Interviewer: The target is methylated-DNA--protein-cysteine methyltransferase, a DNA repair protein, with this sequence: MAVTQYQERVYTLLRQIPSGKVSSYAALSKALDSSPRAVGGALRRNPFAPEVPCHRIICADGSIGGFKGEPQDAPSGVNQTEKLRLLESEGVLFDERGQLLDTTRWWSEFEV

The starting nanobody is: QVQLAESGGGLVQPGGSLRLSCSASGGDFEDYAMGWYRQAPGKQRELVASISEYPIEYTNYADSVKGRFTISRDNVEKRVYLEMNNLKPEDTAVYYCNAKLQVVEYWGQGTQVTVSS

Here is the predicted structure of the unmutated complex.
Amino acid sequence: MAVTQYQERVYTLLRQIPSGKVSSYAALSKALDSSPRAVGGALRRNPFAPEVPCHRIICADGSIGGFKGEPQDAPSGVNQTEKLRLLESEGVLFDERGQLLDTTRWWSEFEV
Amino acid sequence: QVQLAESGGGLVQPGGSLRLSCSASGGDFEDYAMGWYRQAPGKQRELVASISEYPIEYTNYADSVKGRFTISRDNVEKRVYLEMNNLKPEDTAVYYCNAKLQVVEYWGQGTQVTVSS
């Protein structure tokens, strides 16, 4: 599947986030010196999910960015149910309000 | 470093409205999730509302304020707002502005809201 050069840059950085860790939309866009809106678009259009781990990007405050019954979800290449399932399988847990429980899971070091 | 300053607190009658404002200086404001917390005398500080970083801007509200309070942000002016409607005596508290980016967190000094019965 063909992806843009920008998408390739985003996915290269996503691959750096280890299983069991998460980063934020803000940290990813800052590392790319890029528009945060463009980052969200690349995540939604990720044709390689979950191997390219777009599910490991959450909001800067630790919110997974969607809760069952809420009208909107934060950008991801997988639906919110699958995002939560993948993160839980990697040991990344959220409370009943969708907040990250273990702050040691944050990842902020990207090689650009 | 981000510095936060709240304003707009005051005394209001039950059923009334207030708009809190929080100005931010320093740092990359757009990268921070912003929030309003409150603390009443003898109680723990609790989340009232939050809005995630630009452009996601995912919002979250405490159950006690849903439908009455609205959080919003102005990334150009570097401000976050809390529109509070149908105020109740239970909303009386010091309201604090908060900014978060992963483990990094900043707080304002707070603004008093008093809803007199």
């Amino acid at each position: 599947m063909a992806v843009t050069q920008y998408q390739e840059r985003v996915y290269t950085l996503l691959r750096q986030i280890p299983s069991g860790k998460v980063s934020s939309y803000a940290a990813l866009s800052k590392a790319l010196d890029s528009s945060p809106r463009a980052v969200g678009g690349a995540l939604r259009r990720n044709p390689f999910a979950p191997e390219v781990p777009c599910h490991r990007i959450i909001c800067a405050d630790g919110s997974i960015g969607g809760f069952k019954g809420e009208p909107q979800d934060a950008p991801s290449g997988v639906n919110q149910t699958e995002k939560l399932r993948l993160l839980e399988s990697e040991g990344v847990l959220f409370d009943e309000r969708g907040q990250l429980l273990d702050t040691t899971r944050w990842w902020s070091e990207f090689e650009v | 470093q981000v510095q936060l300053a709240e304003s707009g607190g005051g005394l209001v009658q039950p059923g009334g409205s207030l708009r809190l404002s929080c100005s931010a200086s320093g740092g990359d404001f757009e990268d921070y999730a912003m929030g309003w917390y409150r603390q009443a005398p003898g109680k723990q500080r609790e989340l009232v509302a939050s809005i995630s970083e630009y452009p996601i801007e995912y919002t979250n509200y405490a159950d006690s304020v849903k439908g009455r309070f609205t959080i919003s942000r102005d990334n150009v002016e570097k401000r976050v707002y809390l529109e509070m409607n149908n105020l109740k005596p239970e909303d009386t508290a010091v309201y604090y502005c908060n900014a978060k980016l992963q483990v990094v967190e900043y707080w304002g000094q707070g603004t008093q809201v008093t809803v007199s019965s």

Numbering each chain sequentially, how does the binder sit?

Designer: All structures and binding effects here are computed by a model, not measured. In CDR1, binder D28 forms a salt bridge with target K30. CDR2 stretches across target Y25, P36, R37 and C59. In CDR3, binder Q102 hydrogen-bonds to target S23 and S24, rests against W106, and pairs backbones with A60.

Interviewer: What about S to Y at position 50 with Q to D at 102?

Designer: That variant is predicted to be very damaging. Binder S50 only grazes target D61, while Q102 holds a hydrogen-bond network. Aspartate may be too short to maintain it, but the model cannot place this variant reliably, and either change could be responsible.

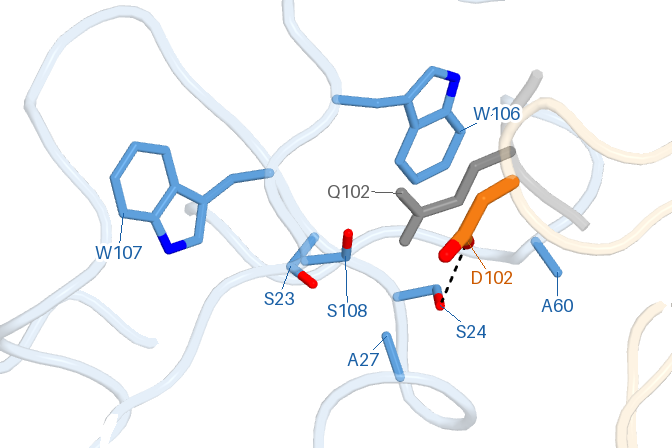
Q to D at position 102 near target S23, S24 and W106, with the old side chain gray, the new one orange and target residues blue. In every panel, a dashed line is a polar contact in that particular model; the text goes by what most predictions agree on, which may be fewer bonds.

Interviewer: And Q to V at 102 alone?

Designer: It is predicted to be severely harmful, leaving no dependable binding arrangement. Valine has no amide to offer target S23 and S24, which suggests those polar contacts matter.

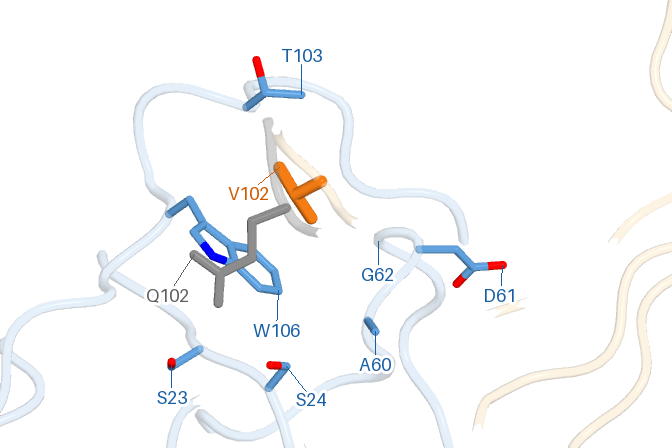
Q to V at position 102, with target S23, S24, A60 and W106.

Interviewer: A to V at 33, with E to S at 53?

Designer: The pair is predicted to be highly damaging. Binder A33 lies against target A60 and D61, and E53 hydrogen-bonds to the backbone of A26 and A60. Valine might crowd the site or serine fall short, but the variant's placement is too uncertain to tell.

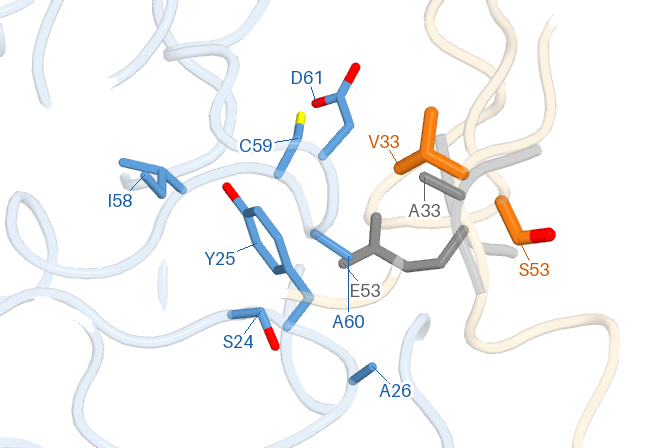
E to S at position 53 and A to V at 33, with target A26, C59, A60 and D61.

Interviewer: Q to L at 102?

Designer: Leucine is predicted to be very harmful, and no clear docking emerges. It approaches glutamine's size but lacks polar groups, so filling the space beside target W106 seems insufficient.

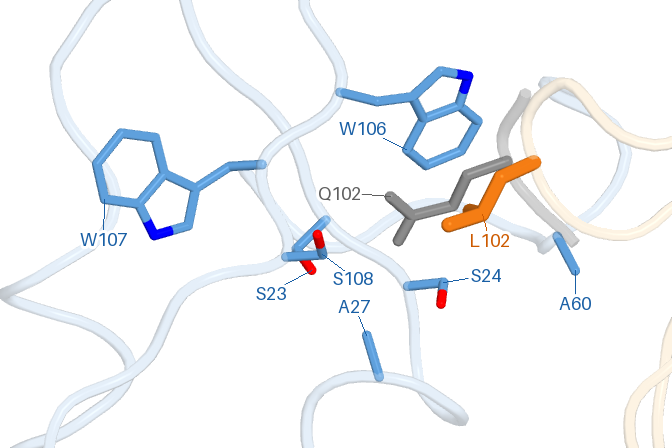
Q to L at position 102, with target S23, S24 and W106.

Interviewer: Y to R at 54, plus V to A at 103?

Designer: Together they are predicted to be harmful. Binder Y54 leans on target P36 and V103 on W106, whereas the replacements only skim those residues. Lost nonpolar contact at either site could explain it.

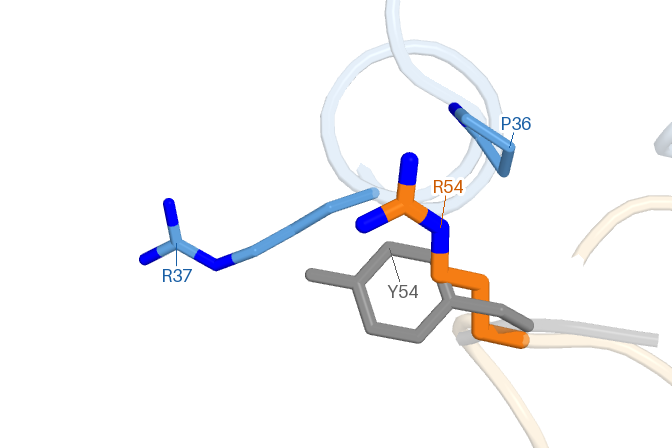
Y to R at position 54, with target P36 and R37.

Interviewer: S to Q at 50?

Designer: This is predicted to be advantageous and becomes the incumbent, the best design so far. Serine hardly reaches target D61, while glutamine settles against it and hydrogen-bonds to target Q99. A longer polar side chain apparently bridges the gap.

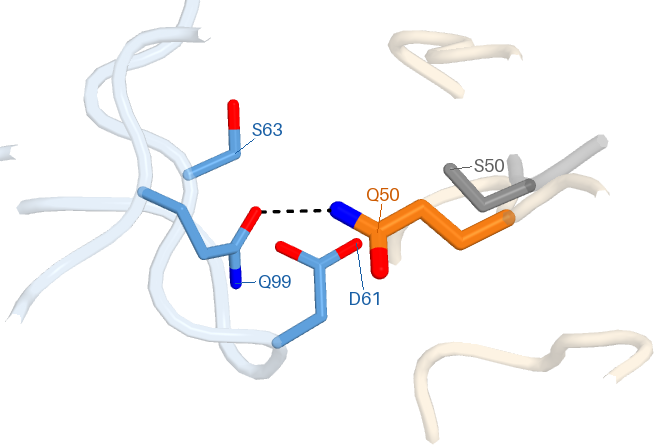
S to Q at position 50, with target D61, S63 and Q99.

Interviewer: From there, Q to S at 50, S to I at 52 and Q to L at 102?

Designer: The combination is predicted to be strongly damaging, with no trustworthy placement. It undoes the gain at 50, replaces the serine against target C59, and removes Q102, which in the incumbent also bonds to target W107's backbone. Leucine at 102 is very harmful alone, so we learn little about isoleucine.

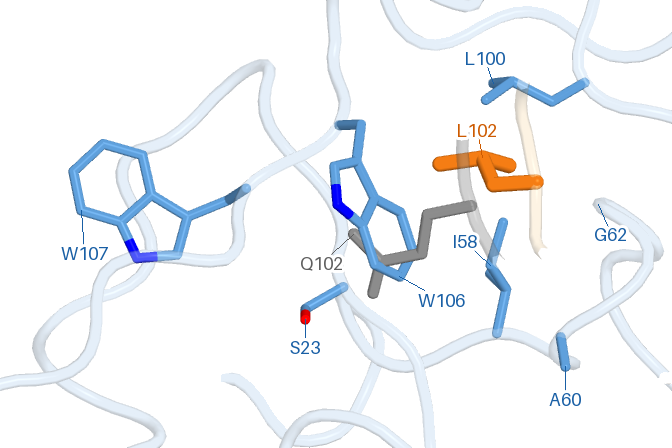
Q to L at position 102, with target S23, A60, W106 and W107.

Interviewer: Y to N at 54?

Designer: Asparagine is predicted to be very harmful. In the incumbent, tyrosine only brushes target P36 and R37, and asparagine still brushes P36, which hardly explains so large a drop. Binder I56 loses target A74 and P75 while Y58 gains C59 and P71, so the ring may help position CDR2.

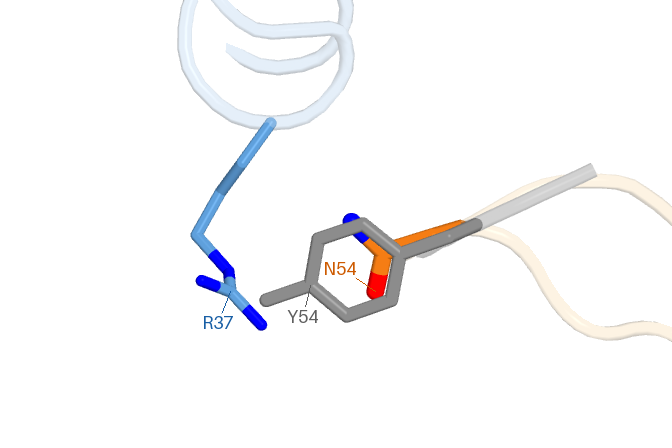
Y to N at position 54, with target R37.

Interviewer: Q to L at 50?

Designer: That is predicted to be highly damaging. Leucine loses the hydrogen bond to target Q99 and makes only glancing contact with D61, S63 and Q99. Binder N60 also loses its bond to target S63. This polar patch seems poorly suited to a hydrocarbon side chain.

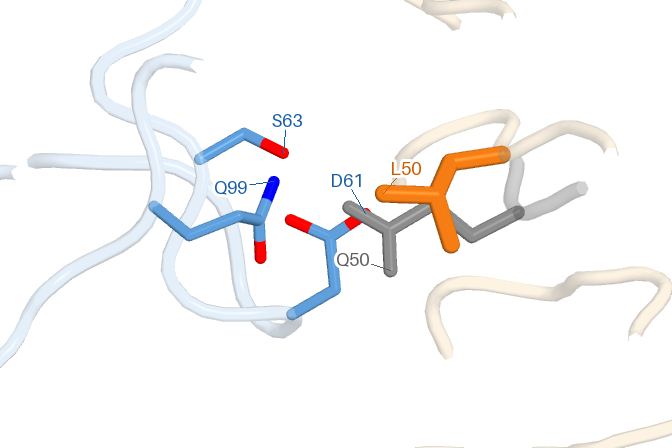
Q to L at position 50, with target D61, S63 and Q99.

Interviewer: Q to Y at 102?

Designer: Tyrosine is predicted to be severely harmful, leaving the complex ill-defined. Its hydroxyl can hydrogen-bond, but the bulky ring probably cannot reproduce glutamine's geometry at target S23 and S24.

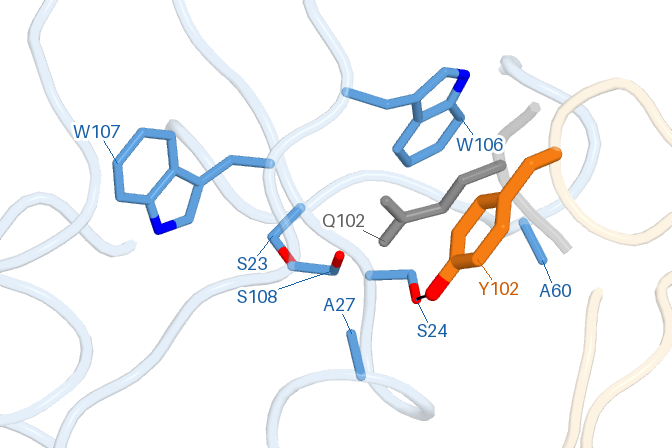
Q to Y at position 102, with target S23, S24, W106 and W107.

Interviewer: Q to P at 102?

Designer: Proline is predicted to be very damaging too, with no settled arrangement. It removes the side-chain amide and the backbone NH, which could also disturb the pairing with target A60.

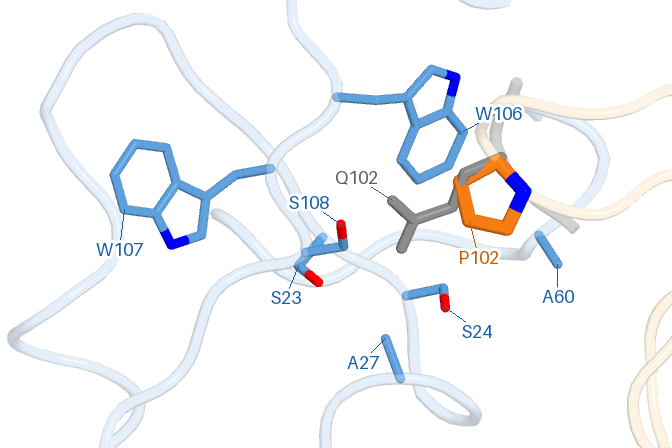
Q to P at position 102, with target S23, S24, A60 and W106.

Interviewer: I to G at 56, with Q to L at 102?

Designer: This variant is predicted to be strongly harmful and cannot be docked with any certainty. Glycine removes the side chain touching target Y25, A74 and P75, but losing Q102 could account for the result by itself.

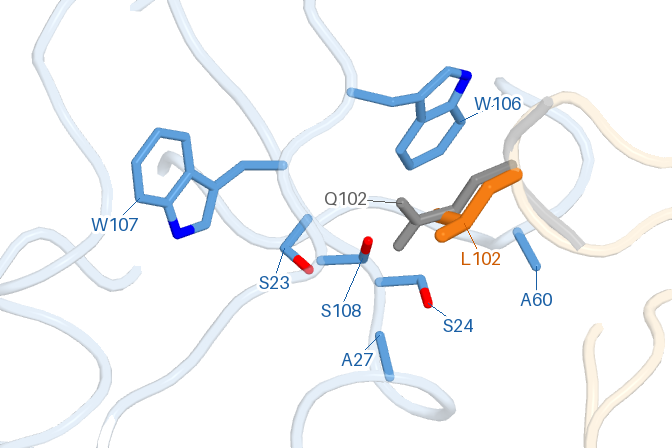
Q to L at position 102, with target S24, A60, W106 and W107.

Interviewer: D to Q at 28, Y to K at 54 and L to N at 101?

Designer: The trio is predicted to be very damaging. It gives up the salt bridge to target K30, puts a positive charge near target R37, and replaces a leucine lightly touching target A26 and its neighbours. Without a reliable structure, the cause stays open.

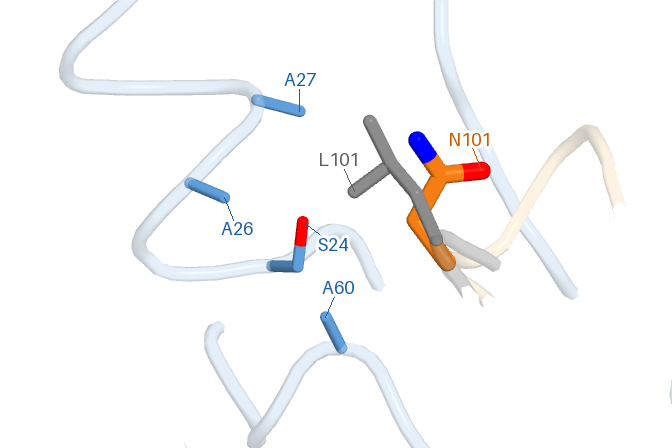
L to N at position 101, laid onto the incumbent's pose, with target S24, A26, A27 and A60.

Interviewer: D to Y at 31, with V to N at 103?

Designer: The pair is predicted to be helpful and becomes the incumbent. Binder D31, here salt-bridged to target K30, gives way to a ring that spreads over A26, S29, K30 and P36 and hydrogen-bonds to S34's backbone. Binder N103 trades contact with target W106 for a bond to T103's backbone. Broader coverage may outweigh the lost salt bridge, though neither change is isolated.

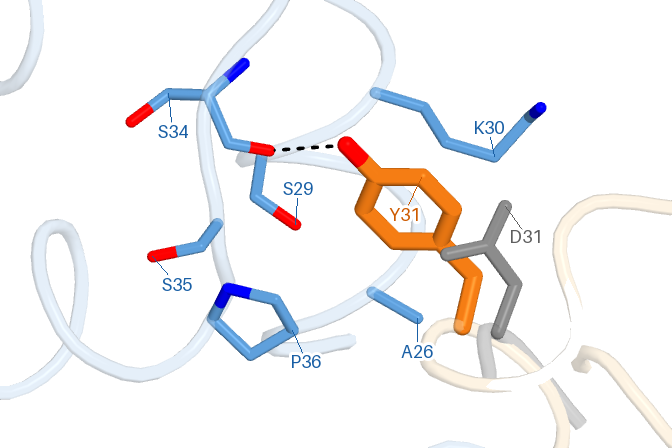
D to Y at position 31, with target A26, S29, K30, S34 and P36.

Interviewer: I to G at 56, E to I at 57 and Y to G at 58?

Designer: These are predicted to be advantageous together, and all carry forward. Position 56 releases target Y25, and 58 gives up its hold on G65, G66 and E70. Position 57, previously without a steady partner, now nestles against Y25 and C59. Binder E53 and Y54 also reach Y25, while Q50 switches its hydrogen bond from target Q99 to D61. The glycines may let the loop resettle around Y25, but credit belongs to the set.

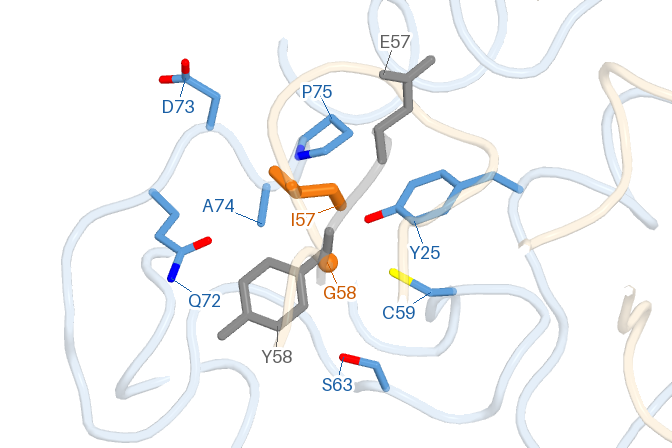
Y to G at position 58 and E to I at 57, with target Y25, C59 and S63.

Interviewer: I to L at both 51 and 57, with Q to L at 102?

Designer: That is predicted to be severely damaging, with no credible placement. Binder I51 is marginal to the interface and I57 contacts target Y25 and C59, but the loss of Q102 probably masks whatever those swaps do.

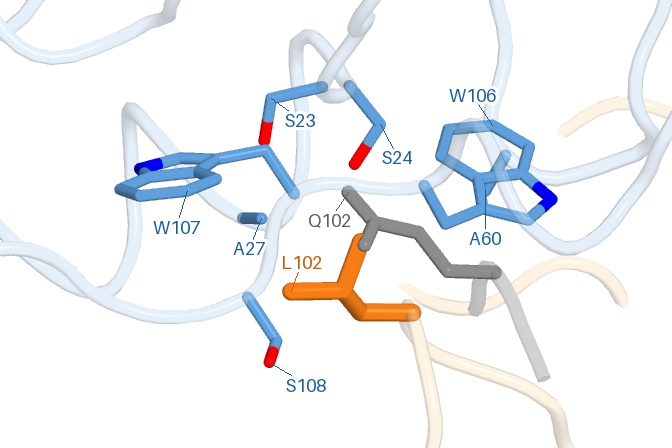
Q to L at position 102, with target S23, S24, A60 and W106.

Interviewer: P to Y at 55, with G to V at 58?

Designer: They are predicted to be very harmful. Tyrosine keeps proline's contact with target R37, and valine sits more firmly against C59 and G65 than glycine does. Yet binder E53 and Y54 both lose target Y25, so the added bulk may displace the loop.

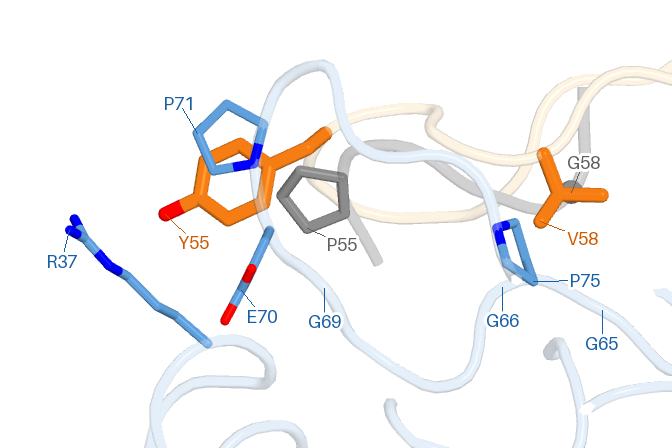
G to V at position 58 and P to Y at 55, with target R37, G65 and G66.

Interviewer: Which design is best overall?

Designer: The one carrying Y31, Q50, G56, I57, G58 and N103, which has a confidently modelled interface and is predicted to bind far better than the start: QVQLAESGGGLVQPGGSLRLSCSASGGDFEYYAMGWYRQAPGKQRELVAQISEYPGIGTNYADSVKGRFTISRDNVEKRVYLEMNNLKPEDTAVYYCNAKLQNVEYWGQGTQVTVSS

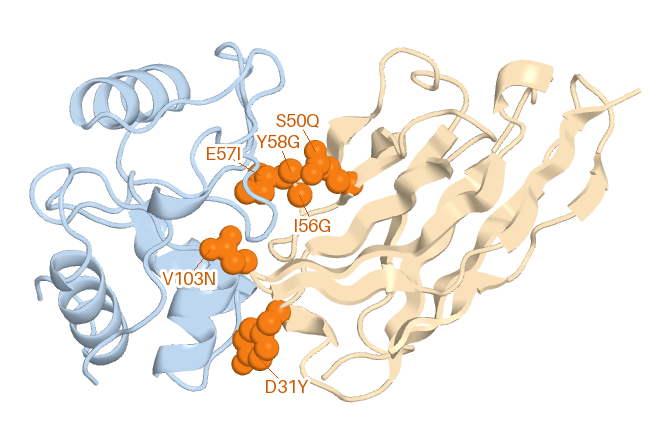
The final complex, with the target pale blue, the binder pale orange and side chains that differ from the start as orange spheres.

Interviewer: What does this target want from a binder?

Designer: The predictions favor glutamine at binder position 102 above all, bonding to target S23, S24 and W107 beside W106. They also favor a long polar side chain at 50, facing target D61, and tyrosine at 54, which ends up against Y25 and R37 and bonded to R44.

With less certainty, since the evidence comes from combined changes, they favor D28 opposite target K30, an aromatic ring at 31, small A33 beside E53's backbone bonds, and a nonpolar residue at 57 flanked by glycines. They argue against replacing Q102, putting leucine at 50, losing the ring at 54, or adding bulk at 55 and 58 together.